# A minibinder on the helical face of a SKP1-like protein

The surface covered by this 64-residue minibinder lay toward the C-terminal end of a SKP1-like protein from Pentapetalae. It consisted mostly of helices, with exposed hydrophobic side chains bordered by charged residues and an adjoining loop.

Target sequence: MSSSTMLTLMSKDKEVFTIEQSLAIQSVTIKALVDDDCASSVIPLPNVDAKTLTLVIEFLKKHALFTAAKDEYTKLTQLENKEEVEDSENGEKKRAREEEKKKLDLLDNDVKSVCKDLNNETLLEVIQAANYLNIRALLDVTCQQVADSMKGKTPEEIRKMFKIKNDFTPEEEEAVRKENPWVHE

Starting binder sequence: KFDRRTVVKILLKFLKDQGGEPDEEFDVDDVEDWSDERIERAFDEIEERMGDKLIKHLIDFFFS

Modelled complex:
């Protein structure tokens, strides 16, 4: 049975958003309100601005599609491994499994792309919202993106990304190099 | 200001991405489930590994 129950969220800057309850409960925080019958009126999100909430909602929509595709692919893999069937049915099931895998990979890319090109300030705001709303999948994706943004960069390049001043003296830099070979490059 | 578990997750993912052989007893994806004691040990481990002020600068940035 399909549920079309809609929830109303209000951003810090007072913009109102509607979202399907089935999507919103990916947030453990919102799910708790729904379970306690406290979600029938507007749900204020005082720490999440409208720009960030737009991104969060886009993520929840794409992640729900990804989760459904992952569940379907898992079912198809379990059926294939369970027992052999006729050759014609095996070819048809193999083709169905491969099509579902392709769909899963596309949806995985869609999910990861939601926050891919965000500047660091916005990305960190999404992480704070994901933590506040307790959306582990969003935390995992965005924390990995922060880590990826630092990958392959020198310590000074990373400091510039976050506008952190290097207060090592030349003597402290030399001492660190001798004790930590990974710093030599 | 970031939650402590979130900061640990970011920094451990970064250290894992830098390569080398991870000496990991724990899965970084499960940091949210770690005890407070394990989180404090993770911070000590992160700070001791680097010797470079960069990790301390990042920790200060995330907690400011």
């Amino acid at each position: 049975m399909s549920s079309s129950t809609m929830l109303t969220l209000m951003s810090k800057d007072k913009e109102v958003f509607t979202i399907e309850q089935s999507l919103a409960i990916q947030s453990v925080t919102i799910k708790a309100l729904v379970d306690d019958d406290c979600a029938s009126s507007v749900i204020p999100l005082p720490n999440v601005d409208a720009k960030t909430l737009t991104l969060v909602i886009e993520f929840l929509k794409k992640h729900a599609l990804f989760t459904a595709a992952k569940d379907e692919y898992t079912k198809l893999t379990q059926l294939e491994n369970k027992e052999e069937v006729e050759d014609s049915e095996n070819g048809e099931k193999k083709r169905a499994r491969e099509e579902e895998k392709k769909k899963l990979d596309l949806l995985d890319n869609d999910v990861k792309s939601v926050c891919k090109d965000l500047n660091n300030e916005t990305l960190l705001e999404v992480i704070q919202a994901a933590n506040y709303l307790n959306i582990r999948a969003l935390l995992d994706v965005t924390c990995q993106q922060v880590a990826d943004s630092m990958k392959g960069k020198t310590p000074e390049e990373i400091r510039k990304m976050f506008k952190i001043k290097n207060d090592f003296t030349p003597e402290e830099e030399e001492a660190v190099r001798k004790e930590n070979p990974w710093v030599h490059e | 200001k970031f939650d402590r578990r979130t900061v640990v997750k970011i920094l451990l993912k970064f250290l894992k991405d830098q390569g080398g052989e991870p000496d990991e007893e724990f899965d970084v994806d499960d940091v949210e489930d770690w005890s407070d004691e394990r989180i404090e040990r993770a911070f000590d481990e992160i700070e001791e590994r680097m010797g470079d002020k960069l990790i301390k600068h990042l920790i200060d940035f995330f907690f400011s």

Binder helix 1 ran along target residues D140 to K151, helix 2 met target R136, and helix 4 covered target L124 and the region from P155 to F168. All structures and binding effects here were predicted by a model, and experiments might show otherwise. In each trial, a script applied mutations to the best design so far, called the template.

## Helix 1 and the target helix around Q144

Trial 1 made Q18E in binder helix 1, where the glutamine had no consistent contact with the target. Affinity was expected to stay about the same, and the starting design remained the template. The glutamate only grazed target K151 and G152, while binder K53 and H57 lost their polar links to target D167. Position 18 was probably too peripheral for its charge to matter much.

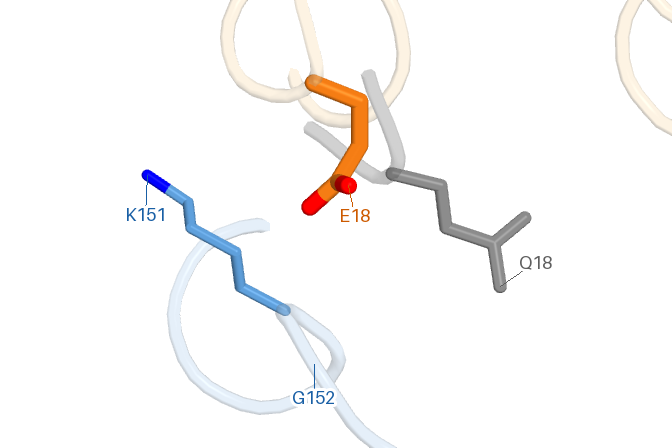
Q18E beside target K151 and G152, with the old side chain in gray, the new one in orange and target residues in blue. The close-ups each come from a single predicted structure, whose polar contacts are dashed; a bond that most other predictions lack is treated as absent in the text.

Trial 2 combined T6V+K13N. Binder T6 had brushed target I127, N131, L139 and C143, while K13 lay against C143 and Q144 and hydrogen-bonded to the latter. The pair was expected to enhance affinity and became the template. V6 settled against target N131, and N13 kept contact with Q144 without the hydrogen bond. Valine has threonine's shape but lacks its hydroxyl, which may have suited the partly hydrophobic surroundings, although neither mutation was tested alone.

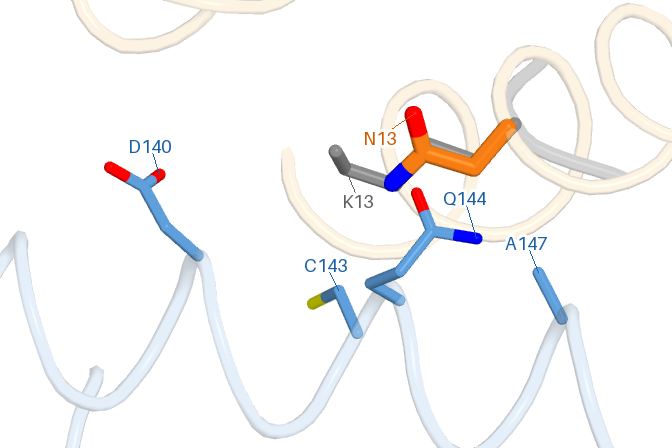
K13N with target D140, C143, Q144 and A147.

## The hydrophobic faces of helices 1 and 4

In trial 3, K53Y+F61W changed two residues of binder helix 4. K53 had rested on target F168, and F61 on L124, F162 and I164. A large reduction in affinity was expected. The model could not place the variant reliably, so no new contacts could be read. Tryptophan may have been too bulky for the phenylalanine's site, but the tyrosine could also have been responsible.

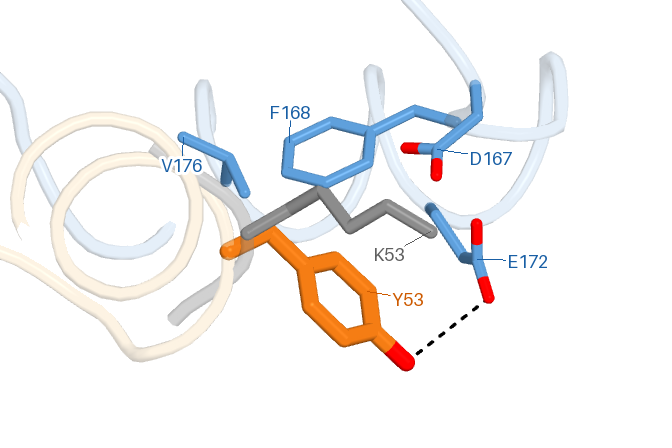
K53Y with target D167, F168, E172 and V176.

Trial 4 introduced L54Y+L58V on the same helix, where L54 had touched target P155, I158 and R159, and L58 had touched F162. These mutations were expected to reduce affinity. Y54 retained P155 and I158, whereas V58 left F162 and only skimmed I164. Binder H57 also lost its hydrogen bond to target R159. New contacts from binder K9 to target D140 and from binder F62 to target F162 apparently did not make up for a poorer fit at the leucine sites.

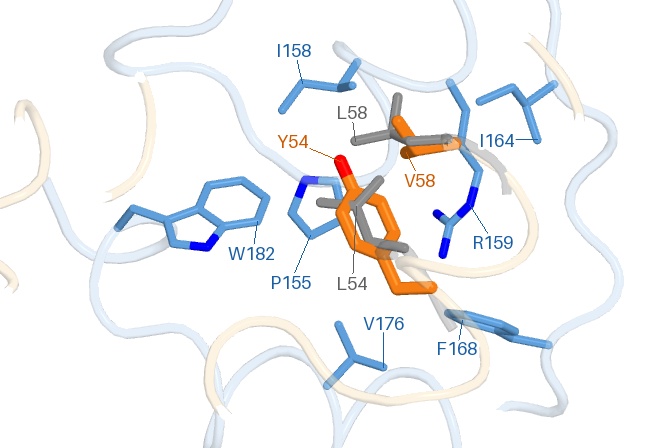
L54Y+L58V among target residues including P155, I158, R159 and I164.

Trial 5 paired I10F+L54V. Binder I10 had sat against target C143 and V146, and L54 against P155, I158 and R159. The combination was expected to reduce affinity sharply, and no dependable bound arrangement emerged. A ring at position 10 might have crowded the target helix, while valine at 54 offered less reach and a lower helix propensity. Their effects could not be separated.

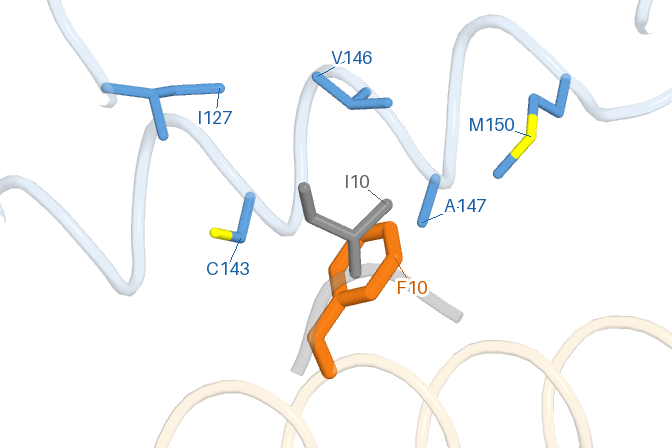
I10F with target I127, C143, V146, A147 and M150.

Trial 6 tested D17G+F61Q. Binder D17 had hydrogen-bonded to target Q144 while lying near the negative charge of D148, and F61 had covered L124, F162 and I164. Predicted affinity fell steeply, and the binder's position became uncertain. Glutamine would be a poor substitute for an aromatic ring on that hydrophobic patch, and glycine could have loosened helix 1, so either mutation might have contributed.

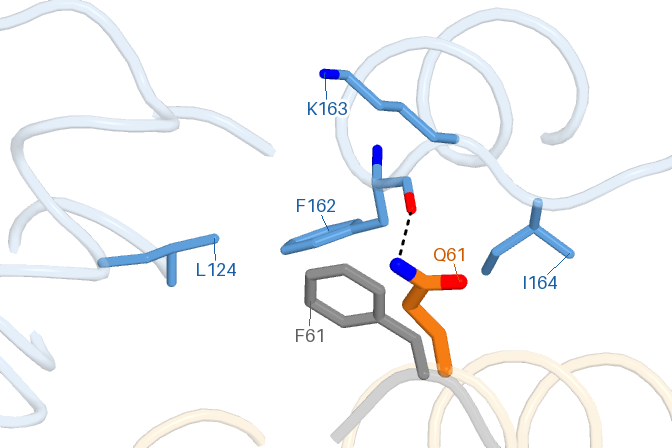
F61Q with target L124, F162, K163 and I164.

Trial 7 placed I10H+F14Y on successive turns of binder helix 1. I10 had contacted target C143 and V146, and F14 had contacted A147 and M150. Together they were expected to reduce affinity greatly, again without a trustworthy complex. Both mutations brought polar groups to a largely nonpolar surface, where burial without hydrogen-bond partners would probably be costly. The template was still the design from trial 2.

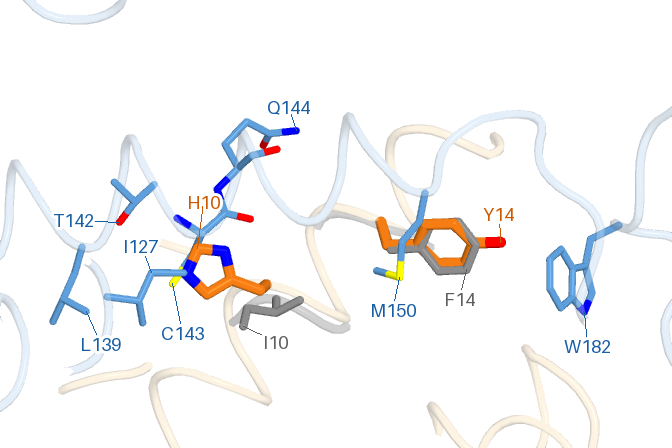
I10H+F14Y, superimposed on the earlier design's pose, near target residues including I127, C143, Q144 and M150.

## Helix 2 and the binder's loops

Trial 8 made E32L+G51D. In binder helix 2, E32 had formed a salt bridge with target R136 but also lay close to the acidic D140. G51, in the loop before helix 4, had no lasting target contact. This pair was expected to enhance affinity, and both mutations were carried forward. L32 lay against target R136 and L139, D51 lightly touched P155, and binder K9 gained close contact with target D140. Leucine plausibly traded charge repulsion for nonpolar contact, though a contribution from D51 could not be excluded.

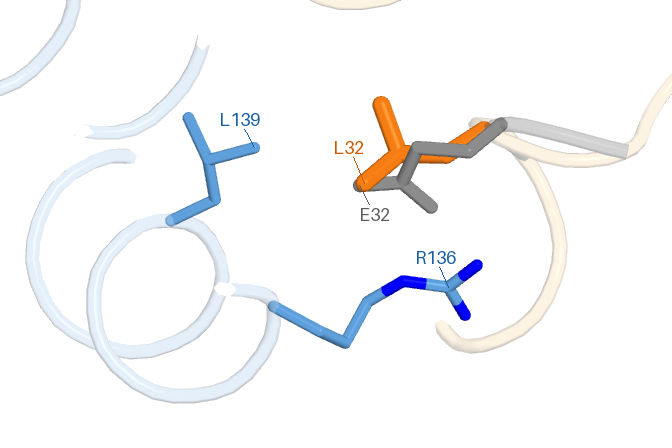
E32L with target R136 and L139, the old binder superimposed on the new pose.

Trial 9 tested F2L alone in the binder's N-terminal loop, where the phenylalanine had leaned on target L124 and Q128. The mutation was expected to reduce affinity. Leucine kept Q128 but lost L124, and a new contact between binder L58 and target M150 did not compensate. The larger ring was probably needed to span both target residues.

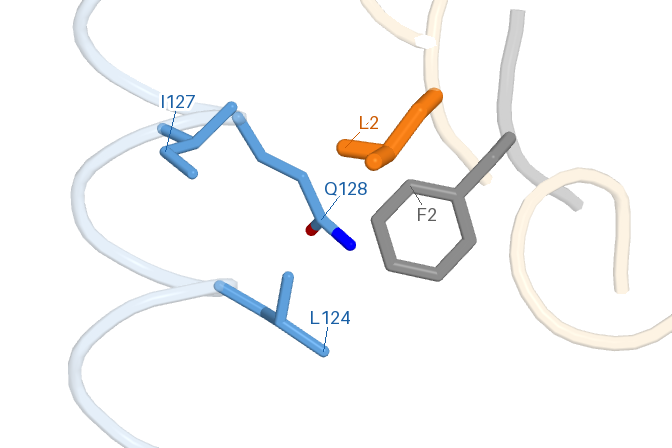
F2L with target L124, I127 and Q128.

## Along helices 1 and 4 to the interface edges

Trial 10 introduced L54P at a binder position that now touched target P155 and I158. A large loss of affinity was expected. Proline retained only P155, binder H57 lost target R159 and I164, and binder F61 lost target L124. Because proline cannot donate a backbone hydrogen bond, these losses along helix 4 suggested that the helix had been distorted or displaced.

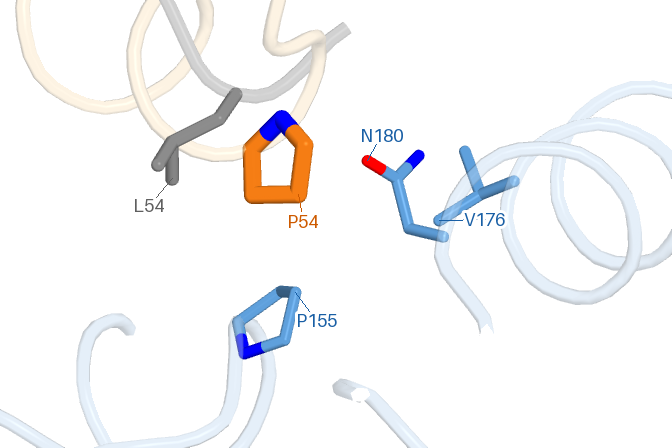
L54P with target P155, V176 and N180, the old binder superimposed on the new pose.

In trial 11, the mutations were K9P+E47N. Binder K9 had contacted target C143 and formed a salt bridge with D140, while E47 in helix 3 had only grazed W182. They were expected to reduce affinity severely, and the model found no convincing placement. Proline was the likelier cause, since it removed a paired charge and could disrupt helix 1, but the trial did not isolate it.

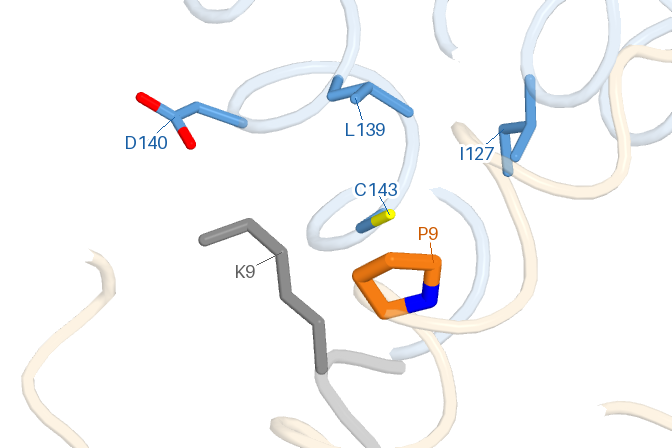
K9P, superimposed on the earlier design's pose, with target I127, L139, D140 and C143.

Trial 12 combined D17L+F63Y. Binder D17 had hydrogen-bonded to target Q144 near D148, and F63 had rested against N180 and W182. The expected result was a large reduction in affinity. L17 made contact with target A147, D148 and K151, while Y63 had no stable partner. Losing the hydrogen bond, the aromatic contacts or both may have outweighed any relief of charge repulsion.

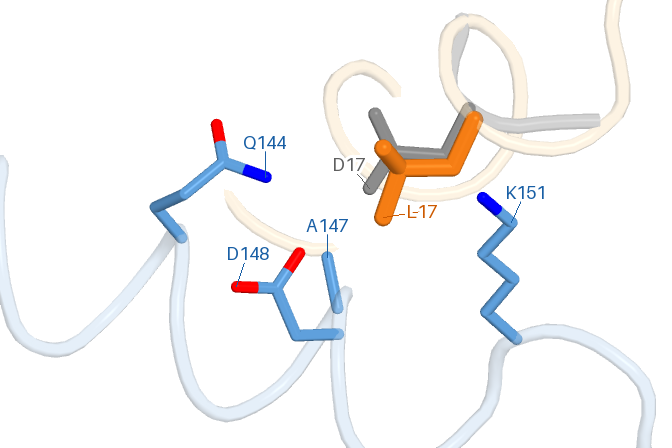
D17L with target Q144, A147, D148 and K151, the old binder superimposed on the new pose.

Trial 13 made E47M+F63L, replacing the binder glutamate that skimmed target W182 and the phenylalanine that met N180 and W182. The pair was expected to reduce affinity. Neither new side chain held a target contact, although binder L58 gained one with target M150. As in trial 12, the decline accompanied disengagement of position 63, which suggested a role for the phenylalanine without proving it.

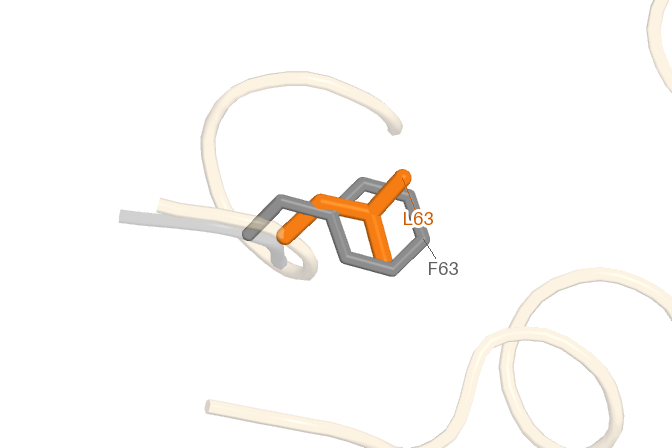
F63L, with the old binder superimposed on the new pose and no target residue near enough to be drawn.

## Helix 4 beside R159 and D167, and the N-terminus

Trial 14 tested H57D in binder helix 4, where histidine had lain against target R159 and I164. This single mutation was expected to enhance affinity, and it joined the template. Aspartate kept the I164 contact and formed a salt bridge with R159. Giving the arginine an oppositely charged partner was the most likely source of the gain.

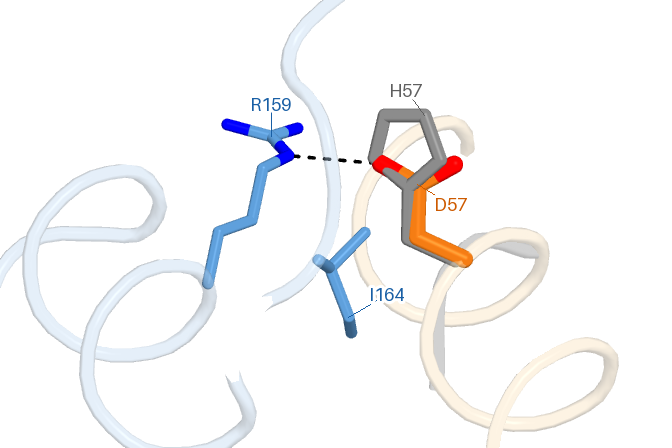
H57D with target R159 and I164, the old binder superimposed on the new pose.

Trial 15 paired F2L+K53R. Binder F2 had touched target L124 and Q128, while K53 in this template formed a salt bridge with D167 and rested on F168. Affinity was expected to decrease. L2 again kept only Q128, binder K1 lost its backbone hydrogen bond to that residue, and R53 merely brushed target R159. Given trial 9, F2L could have been enough to explain the decline.

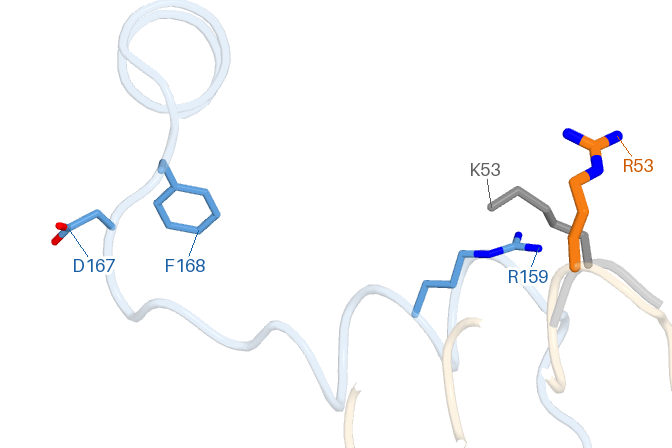
K53R with target R159, D167 and F168.

Trial 16 introduced D52S+K53R. Binder D52 had no regular target partner, and K53 had engaged D167 and F168. Little change in affinity was expected, so the template was retained. S52 also stayed clear of the target, while R53 kept F168, lacked the salt bridge and approached the positive charge of target R159. These contacts looked less favorable and did not explain the neutral outcome.

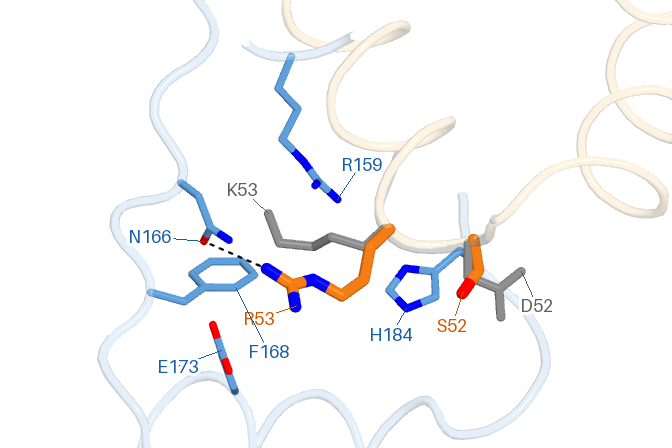
D52S+K53R near target residues including R159, N166 and F168, the old binder superimposed on the new pose.

In trial 17, K1G+K53R replaced two binder lysines. K1 had made a backbone hydrogen bond to target Q128, and K53 had met D167 and F168. The mutations were expected to leave affinity essentially unchanged and were not adopted. G1 preserved the hydrogen bond, presumably because it required no side chain. R53 formed a salt bridge with D167 but lay near R159, and binder F62 lost contact with target F162.

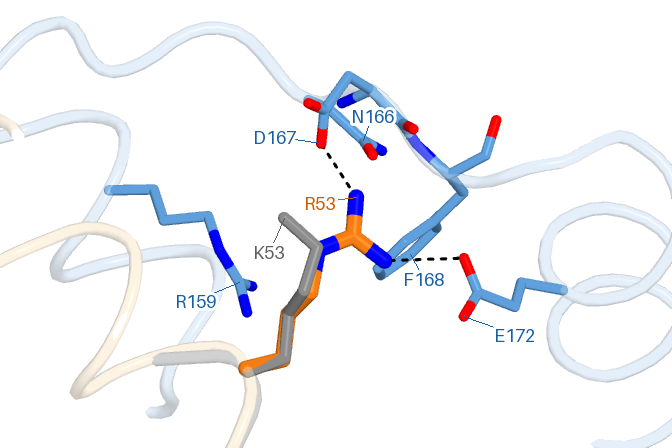
K53R with target R159, N166, D167, F168 and E172.

Trial 18 made K53R by itself, replacing the binder lysine that paired with target D167 and touched F168. No appreciable change in affinity was expected, and the template stood. Arginine lost both interactions and sat near target R159, suggesting that those contacts contributed little. This also pointed to F2L as the main liability in trial 15.

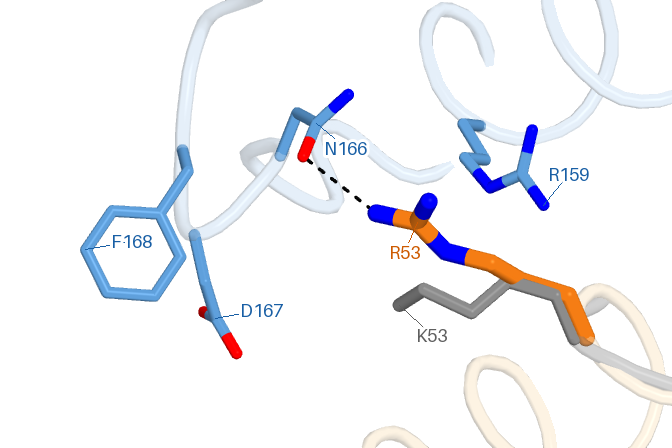
K53R with target R159, N166, D167 and F168.

## The interface as a whole

The best design was the template from trial 14, carrying T6V+K13N+E32L+G51D+H57D. These mutations together were expected to enhance affinity greatly over the starting binder, and the interface was modelled with confidence.

Final binder sequence: KFDRRVVVKILLNFLKDQGGEPDEEFDVDDVLDWSDERIERAFDEIEERMDDKLIKDLIDFFFS

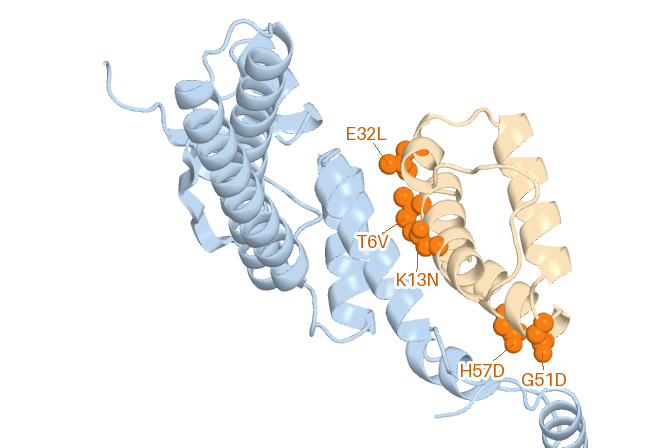
The whole final complex, with the target in pale blue, the binder in pale orange and side chains that differ from the start as orange spheres.

The predictions favored a hydrophobic center with closely fitted side chains. Binder F2 spanned target L124 and Q128, I10 met C143 and V146, and F14 covered A147, M150 and K151. On helix 4, binder L54 met target P155 and I158, L58 and F62 met F162, and F61 bridged L124, F162 and I164. Single mutations supported phenylalanine over leucine at position 2 and leucine over proline at 54. The case for aliphatic residues at 10 and 58 and phenylalanines at 14 and 61 rested on paired mutations, and F62 was never varied.

Around that center, the clearest predicted preference was for aspartate at binder position 57, opposite target R159. The favored design also kept binder K9 opposite target D140 and binder D33 opposite target R136. V6 with N13, and L32 with D51, were favored as pairs, while positions 1, 18 and 52 tolerated the substitutions tried and position 53 accepted arginine.

The predictions argued against proline in either main contact helix, and against resizing the central hydrophobic residues or making them polar. Variants that replaced binder D17 or F63 also fared poorly, though always alongside another mutation, and F63 was no longer a steady contact in the final complex. Overall, they favored intact helices, a snug nonpolar center and complementary charges at the rim.